Student: The target is endoribonuclease Nob1 from Euryarchaeota, and the chain may be only one domain of it.
Target sequence: MTLVLDASAFFAEIPLDGPIATTPSVVAELSDTHAKCRFEVLSAAGLRVREPREEDLSRVDAAALRTGDAGVLSGTDRDILALALELSAVLVTDDFAVQNVAHRLGIETRSIRQRPARPIRWRYRCSGCGRYWKEPGDCPICGAPIKRKLK
Starting binder, a minibinder of 93 residues: MRMIIKAFKVLLRYLEGELGRELVELVYKEAALLLKGIGVKDFKSKSDYEKLQKLFLKYTDSYKAYMKDKSDKNFENVVDSFREFVEYLKRFQ

The two are predicted to dock like this:
Amino acid sequence: MTLVLDASAFFAEIPLDGPIATTPSVVAELSDTHAKCRFEVLSAAGLRVREPREEDLSRVDAAALRTGDAGVLSGTDRDILALALELSAVLVTDDFAVQNVAHRLGIETRSIRQRPARPIRWRYRCSGCGRYWKEPGDCPICGAPIKRKLK
Amino acid sequence: MRMIIKAFKVLLRYLEGELGRELVELVYKEAALLLKGIGVKDFKSKSDYEKLQKLFLKYTDSYKAYMKDKSDKNFENVVDSFREFVEYLKRFQ
């Protein structure tokens, strides 16, 4: 079973079993030395870097419109979703918008097993439970207001 | 085993590079993860595997010493012990 990695997987100290893949757009986001080192180690161990197909990107775009996440998906997010479709892969991500679109597409997601060593970029945090969300509003878990949060 | 050895060689290159001191903890943690992919079954004899383990423990001790005292000597010991480990492992490519 193939795993497709988003950028946050390169900051986490997690075991990656089986075949692994990512996209050139993810690689382009790896700016610090830690992430670059991990990328080179994984490349030596067989990580593939592969452009997604246009037909799969079109399916991702349609699904993102249906979930309401099209406005918050980055080009990189589109790419890893499309690659996961092509490879019938498990997508490794903690990004909620990516997870929403993946589930609409029938893509299995796997969370990074612990809180990221480096916080993912969220604009909003629940004032009650501390969970991060892409939009303001009432927390679906605990009901407290979700407030804008600096990263 | 061939891909694991390539990965260890990448780690050694980073440790030997100009940013090596900044990467000591990263390299050790990645090396420890890679080591989990190596077992006694990868060797013709148990003694070859046990020597690999001894070399990694020597590297681990050097790492711990450097993390307590980040002197140039302790850094050199980290690099030398990791290099020794990697050079031994390369014999089994």
């Amino acid at each position: 079973m193939t795993l497709v990695l988003d950028a946050s997987a390169f900051f986490a100290e997690i075991p990656l079993d089986g075949p692994i893949a990512t996209t050139p757009s993810v690689v382009a986001e790896l700016s610090d030395t830690h992430a670059k080192c991990r990328f080179e180690v994984l490349s030596a161990a067989g990580l593939r870097v592969r452009e997604p197909r246009e037909e799969d990107l079109s399916r991702v775009d349609a699904a993102a419109l249906r979930t309401g996440d099209a406005g918050v998906l980055s080009g990189t997010d589109r790419d890893i979703l499309a690659l996961a479709l092509e490879l019938s892969a498990v997508l490794v991500t903690d990004d909620f918008a990516v997870q929403n679109v993946a589930h609409r597409l029938g893509i299995e997601t796997r969370s990074i097993r612990q809180r990221p060593a480096r916080p993912i970029r969220w604009r909003y945090r629940c004032s009650g439970c501390g969970r991060y969300w892409k939009e303001p509003g009432d927390c679906p878990i605990c009901g407290a207001p979700i407030k804008r949060k600096l990263k | 085993m061939r891909m694991i050895i390539k990965a260890f060689k990448v780690l050694l290159r980073y440790l030997e590079g100009e940013l090596g001191r900044e990467l000591v903890e990263l390299v050790y943690k990645e090396a420890a993860l890679l080591l989990k992919g190596i077992g006694v079954k990868d060797f013709k004899s148990k003694s070859d595997y046990e020597k690999l383990q001894k070399l990694f423990l020597k590297y681990t001790d050097s790492y711990k010493a450097y993390m307590k005292d980040k002197s140039d000597k302790n850094f050199e010991n980290v690099v030398d012990s990791f290099r020794e480990f990697v050079e031994y492992l390369k014999r089994f490519q």
Poses and verdicts alike are computed: a model's rating of the predicted interface, not a lab experiment, decides how each change is labelled.
The first mutant is K36R, on helix 2 of the binder. The starting design has no pose the model trusts, so K36 has no dependable contacts. Does K36R strengthen how the binder holds onto the target?

Tutor: Yes, it is predicted to strengthen binding, and R36 is carried forward. In the new pose R36 lies against the target's W122 and W133, and its side chain hydrogen-bonds to the backbone of the target's Y132. Both residues are positively charged, so the likely difference is arginine's broad, flat end group, which suits aromatic rings.

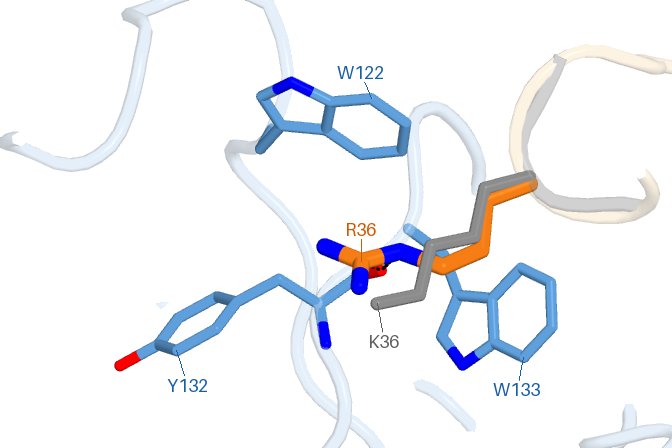
Close-up of K36R with the target's W122, Y132 and W133; the old side chain is gray, the new one orange and the target's residues blue. Throughout, dashed lines are the polar contacts of just the one model drawn; a bond that most other predictions lack is treated as absent in the text.

Student: Next door on helix 2, L35 rests on the target's W133 and P140. Tell me if L35S compromises binding.

Tutor: No, binding is predicted to stay intact, at about the level of the running best, which keeps L35. S35 has no lasting contact with the target, and the pose shifts. Serine is small and polar, so losing the greasy contact is no surprise; the shifted pose may make up for it.

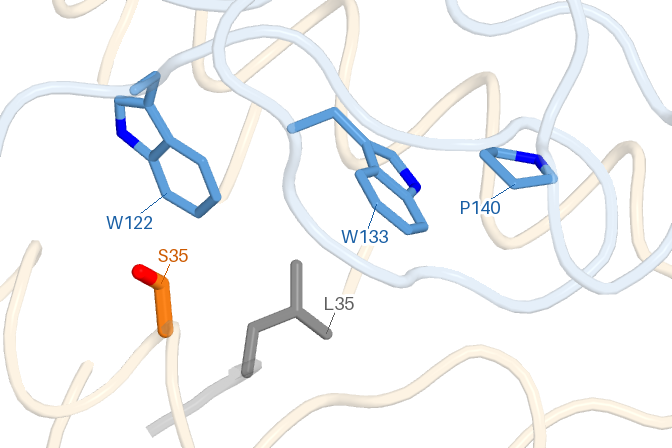
Close-up of L35S with the target's W122, W133 and P140.

Student: Further up helix 2, L26 sits against the target's H34 and C37. How does L26Q change affinity for the target?

Tutor: It probably raises it, so Q26 joins R36 in the running best. Q26 still touches H34, and now hydrogen-bonds to both its side chain and its backbone. Elsewhere, K29 loses its contact and salt bridge with the target's E13, and R36 comes near the like-charged R131. The likely reason for the gain is that glutamine can offer hydrogen bonds to a polar histidine, and leucine can't.

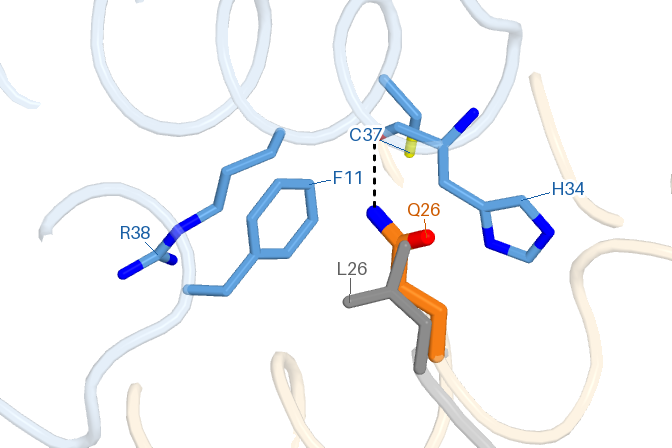
Close-up of L26Q with the target's F11, H34, C37 and R38.

Student: Now a double mutant, L19E with E30Q. L19, in a loop, touches the target's T33. E30, on helix 2, touches R38 and forms a salt bridge with it. Does the pair strengthen how the binder holds on?

Tutor: No, predicted binding stays roughly where it was, and neither change is kept. E19 adds a hydrogen bond to T33. Q30 swaps the salt bridge for a hydrogen bond to R38 and also reaches V41. Meanwhile Q26 loses its hydrogen bond to H34's side chain or backbone, though it now touches C37. The gains and losses may simply offset each other.

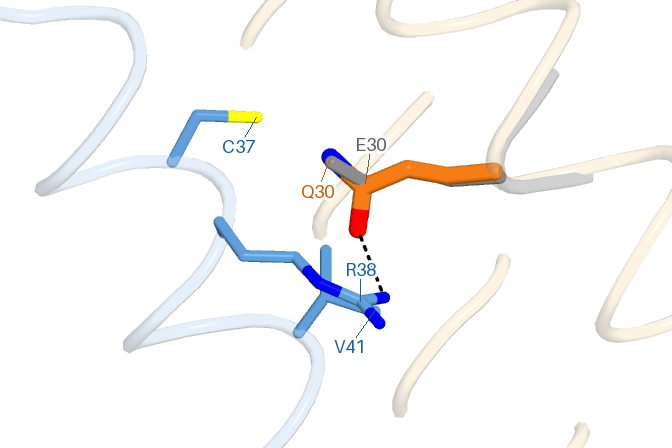
Close-up of E30Q with the target's C37, R38 and V41.

Student: The next mutant has four changes: K6Y, Y14E, L23M and R36N. On helix 1, K6 only grazes the target's A44, while Y14 lies against C37 and E40 and hydrogen-bonds to E40. On helix 2, L23 touches T33 and H34, and R36 has its tryptophan and Y132 contacts. Tell me if this set compromises binding.

Tutor: Yes, binding is predicted to be compromised, and the running best stands. The binder takes up a different pose. Y6, E14 and M23 have no lasting contact, while N36 hydrogen-bonds to the target's R38 and touches V41. Putting a negative charge at 14, where the neighbor was the target's E40, may contribute, but four changes at once can't be separated.

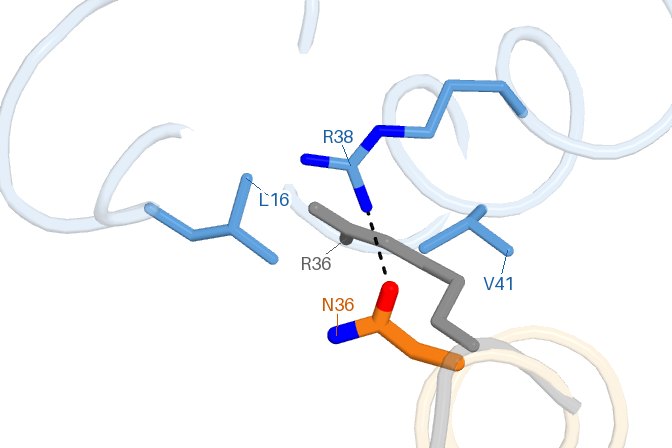
Close-up of R36N with the target's L16, R38 and V41.

Student: Then take position 36 alone. How does R36M change affinity, given that R36 touches W122 and W133 and bonds to Y132's backbone?

Tutor: It probably lowers it, so R36 stays. The pose changes again, and M36 ends up against the target's V41. Methionine has no charge and can't replace arginine's hydrogen bond, which probably matters here. This mutant shows that changing position 36 is enough by itself to cost predicted binding.

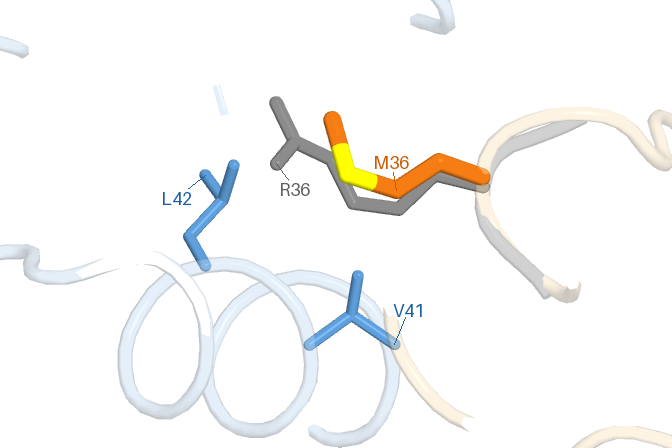
Close-up of R36M with the target's V41 and L42.

Student: Another set of four: K6G, V10L, L23V and Q53Y. K6 grazes A44, V10 on helix 1 rests on E40 and V41, L23 touches T33 and H34, and Q53 on helix 3 lightly meets W133 and P140. Does the set strengthen the hold?

Tutor: No, binding is predicted to get much weaker, and none of the four is kept. The model no longer settles on a pose it trusts, so there are no new contacts to read. Glycine tends to loosen a helix, so K6G is one suspect, but nothing here isolates it.

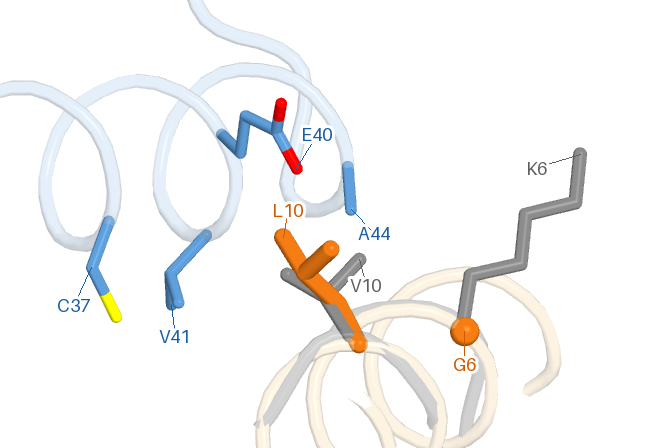
Close-up of V10L and K6G with the target's C37, E40, V41 and A44.

Student: Next come R13N, Y14L, L34W and F56I together. R13 on helix 1 forms a salt bridge with the target's E40, and Y14 touches C37 and E40, with a hydrogen bond to E40. L34 on helix 2 brushes L16 and V41, and F56 on helix 3 lies against P140 and I141. Tell me if they compromise binding.

Tutor: Yes, badly, according to the prediction, and the running best is unchanged. Again no trustworthy pose remains. R13N removes a positive charge and Y14L a hydroxyl, both from residues that engage E40, so a lost grip on E40 is a reasonable guess. The share of each change is unknown.

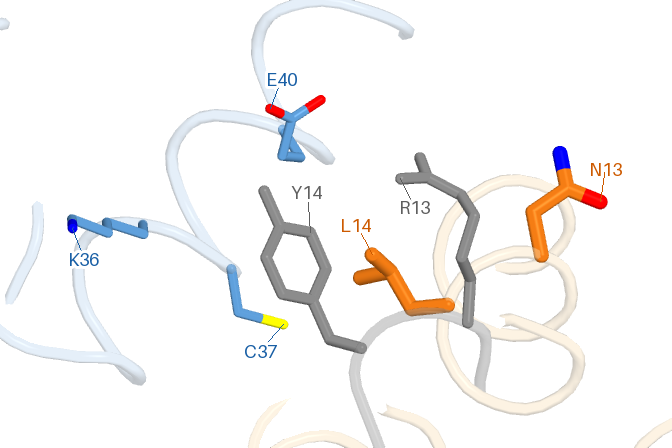
Close-up of Y14L and R13N with the target's K36, C37 and E40.

Student: A single change now, near the start of helix 1, where M3 sits against the target's A45. How does M3Y change affinity?

Tutor: It probably lowers it, and M3 stays. Y3 still touches A45, but the pose shifts, and the binder's L35 loses both W133 and P140. Tyrosine is much bulkier than methionine, so it may push the helix out of place.

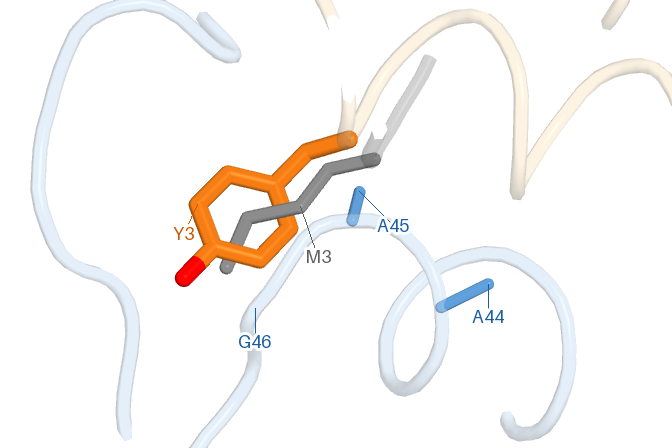
Close-up of M3Y with the target's A44, A45 and G46.

Student: On helix 2, E22 lightly meets the target's T33 and H34. Does E22M strengthen how the binder holds on?

Tutor: No, predicted binding stays about the same, so E22 is retained. M22 rests more firmly on T33 but gives up a charge. One modest extra contact evidently isn't enough to move the prediction.

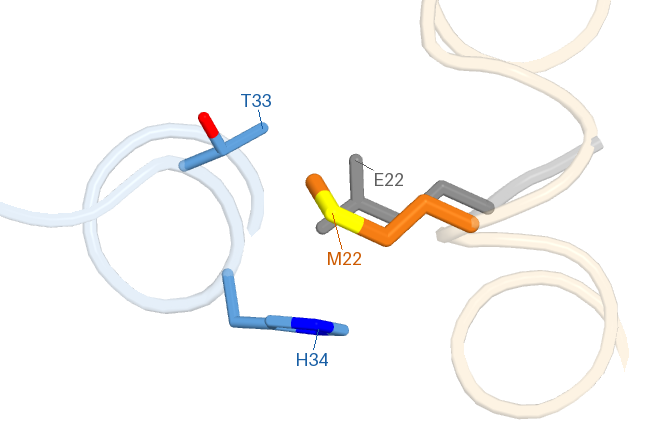
Close-up of E22M with the target's T33 and H34.

Student: Now M3R, L19E, L23M and E30Q in one mutant. M3 touches A45, L19 touches T33, L23 touches T33 and H34, and E30 has its contact and salt bridge with R38. Tell me if this compromises binding.

Tutor: It doesn't; it is predicted to strengthen it, and all four changes are carried forward. R3 keeps A45, and E19 hydrogen-bonds to T33. M23 adds C37 to its contacts, and Q30 touches E13, R38 and V41 while hydrogen-bonding to R38. Q26 now touches E13, though it loses a hydrogen bond to H34. L19E and E30Q made no difference as a pair, so the gain seems to need M3R, L23M or both. Which one matters isn't resolved.

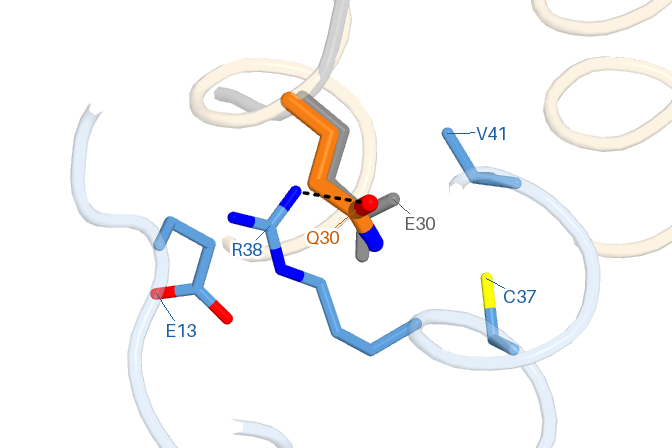
Close-up of E30Q with the target's E13, C37, R38 and V41.

Student: In this new running best, E22's backbone hydrogen-bonds to the target's H34. How does E22D change affinity?

Tutor: It probably lowers it, so E22 remains. D22's backbone keeps the bond to H34, but the pose shifts: Q26 and K29 lose the target's E13, and L33 loses P15. The charge is the same and the side chain only slightly shorter, so the contacts show what is lost but not why.

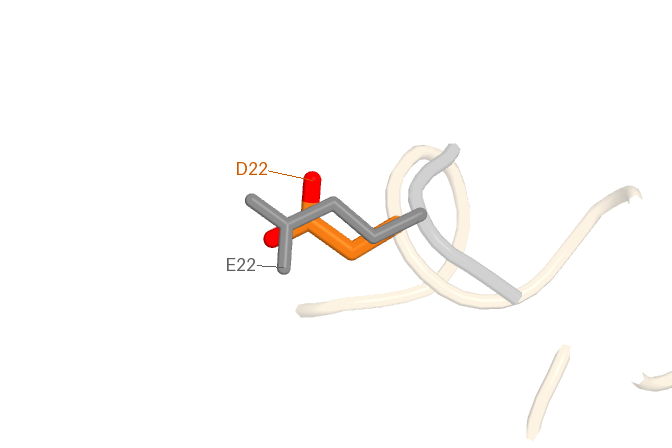
Close-up of E22D, with no target residue near enough to be drawn.

Student: Next is Y14W with K29P. Y14 now touches T33, C37 and E40 and hydrogen-bonds to E40, while K29 on helix 2 lies against E13. Does the pair strengthen the hold?

Tutor: No, binding is predicted to get much weaker, and both original residues stay. The pose is different, W14 has no lasting contact, and P29 merely grazes A44. Proline usually breaks or kinks a helix, so K29P probably does harm, but the pair doesn't reveal how much belongs to Y14W.

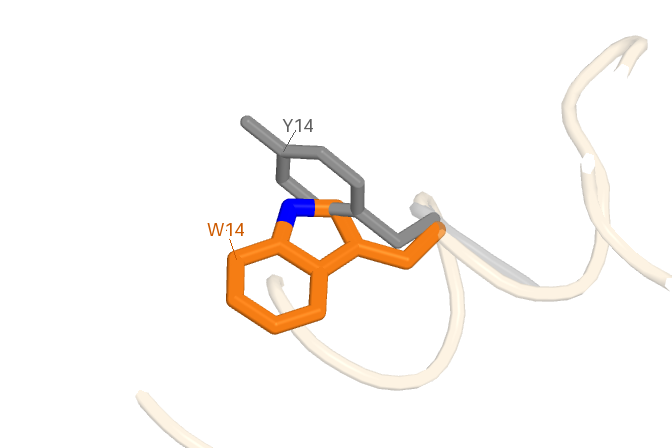
Close-up of Y14W, with no target residue near enough to be drawn.

Student: L11 on helix 1 rests on the target's V41. Tell me if L11A compromises binding.

Tutor: No, binding is predicted to remain intact, level with the running best, which keeps L11. The smaller A11 only skims V41. Q26 and K29 lose E13, while L34 gains L16 and R36 gains W122, so the changes may balance out.

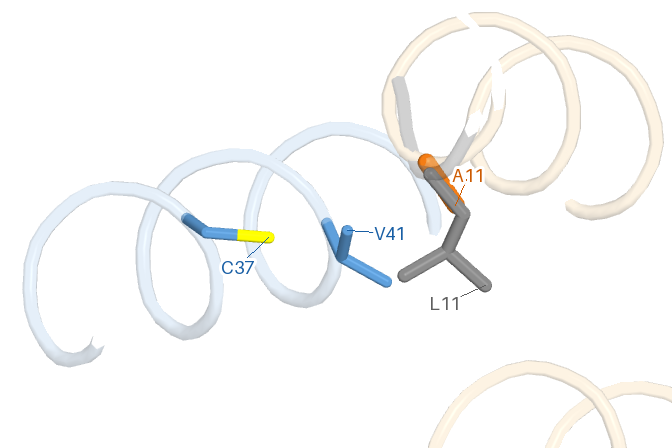
Close-up of L11A with the target's C37 and V41.

Student: Now E19L with E25D. E19 touches T33 and hydrogen-bonds to it; E25 on helix 2 has no lasting contact. How do they change affinity?

Tutor: They probably raise it, and both are carried forward, which returns position 19 to its original leucine. L19 still touches T33 but without the hydrogen bond, and D25 meets nothing on the target. The contacts don't explain the gain, and the two changes weren't tested apart.

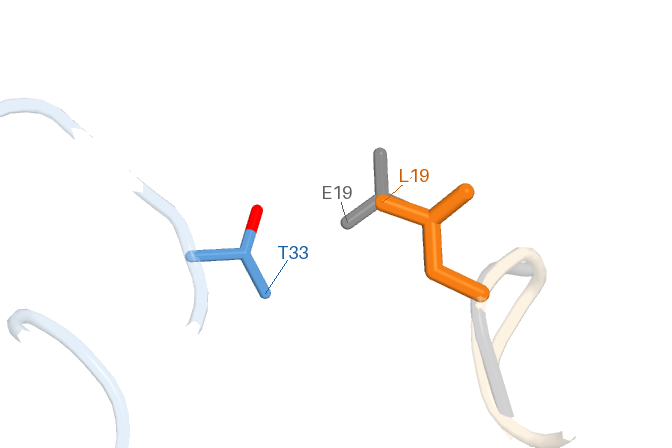
Close-up of E19L with the target's T33.

Student: Y88 on helix 4 has no lasting contact with the target. Does Y88F strengthen how the binder holds on?

Tutor: No, predicted binding stays roughly where it was, and Y88 is kept. F88 doesn't meet the target either. Removing one hydroxyl away from the interface would be expected to matter little.

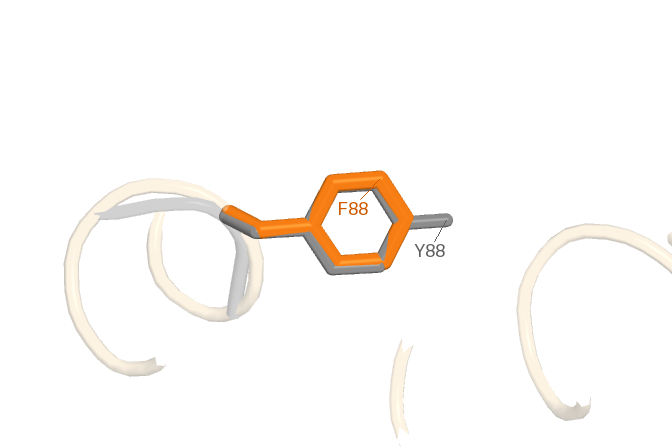
Close-up of Y88F, with no target residue near enough to be drawn.

Student: Back to position 36, where R36 now only skims the target's I120. Tell me if R36G compromises binding.

Tutor: Yes, severely, by the prediction, so R36 stays. The pose is different, and G36 just brushes V41. So slight a contact with I120 can't account for a loss this large. Glycine has no side chain and makes helices more flexible, which may be part of it.

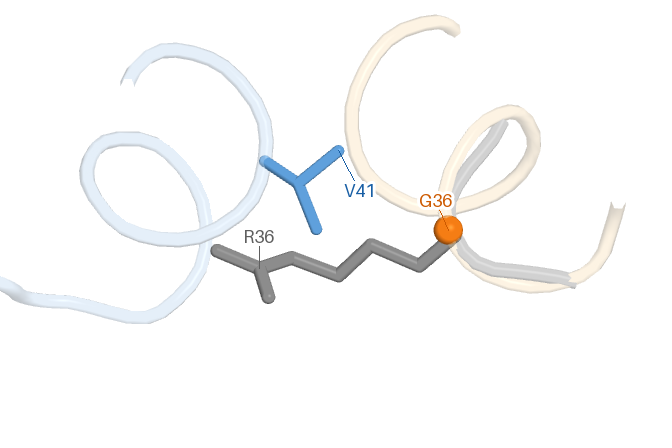
Close-up of R36G with the target's V41.

Student: And R3K, Y14F, Q30E and R36E together? R3 touches A45 and G46, Y14 has T33, C37 and E40, Q30 has E13, R38 and V41, and R36 skims I120. How do they change affinity?

Tutor: They probably lower it by a wide margin, and the running best holds. No trustworthy pose survives. Phenylalanine lacks the hydroxyl that tyrosine needs for its hydrogen bond to E40, and R36E reverses a charge; either could hurt, but the set can't be divided.

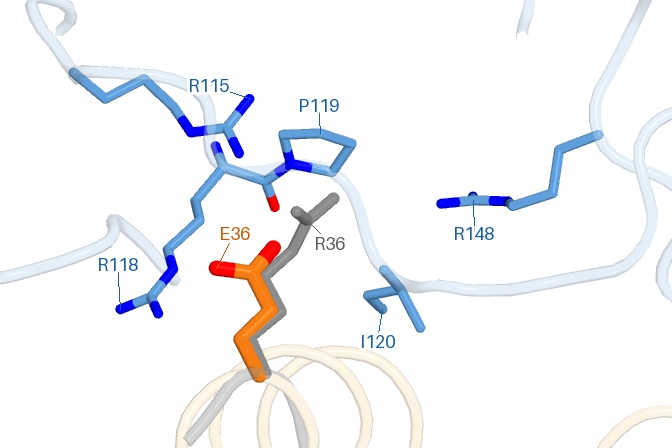
Close-up of R36E with the target's R115, R118, P119, I120 and R148.

Student: Which design comes out on top, then?

Tutor: The one carrying M3R, L23M, E25D, L26Q, E30Q and K36R, with leucine at 19. It is predicted to be far better than the start, with a confident interface.
Final sequence: MRRIIKAFKVLLRYLEGELGREMVDQVYKQAALLLRGIGVKDFKSKSDYEKLQKLFLKYTDSYKAYMKDKSDKNFENVVDSFREFVEYLKRFQ

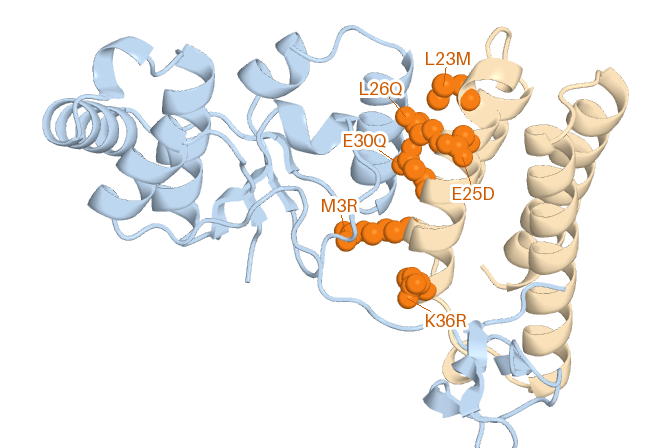
The whole final complex, with the target pale blue, the binder pale orange and the side chains that differ from the start as orange spheres.

Student: So what does this target want from a binder?

Tutor: The predictions favor two helices lying along the target's T33 to G46 stretch, with E13 to P15 and W122 at the edges. On helix 1, Y14 and R13 both engage E40, which calls for a hydrogen-bonding aromatic and a positive charge. Every replacement of Y14 loses, though never tested alone. V10 and L11 supply nonpolar contact to V41, and L11 tolerates trimming. At position 3, arginine appears in a winning set, while tyrosine alone does worse.

On helix 2, glutamine at 26 is the clearest polar gain, meeting H34. Position 23 suits a nonpolar side chain, with methionine in the running best, and Q30 bridges E13, R38 and V41. K29 puts a positive charge beside E13. L33 covers E13, I14 and P15, while L35, F56 and L57 gather around W122, though L35S costs little in an earlier pose.

Position 36 favors arginine: lysine, methionine and glycine each do worse in direct comparisons, even though R36's final contacts don't show why. Avoid shortening E22 to aspartate, and be wary of proline or glycine within the helices. Position 19 accepts leucine or glutamate, and Y88 has little say.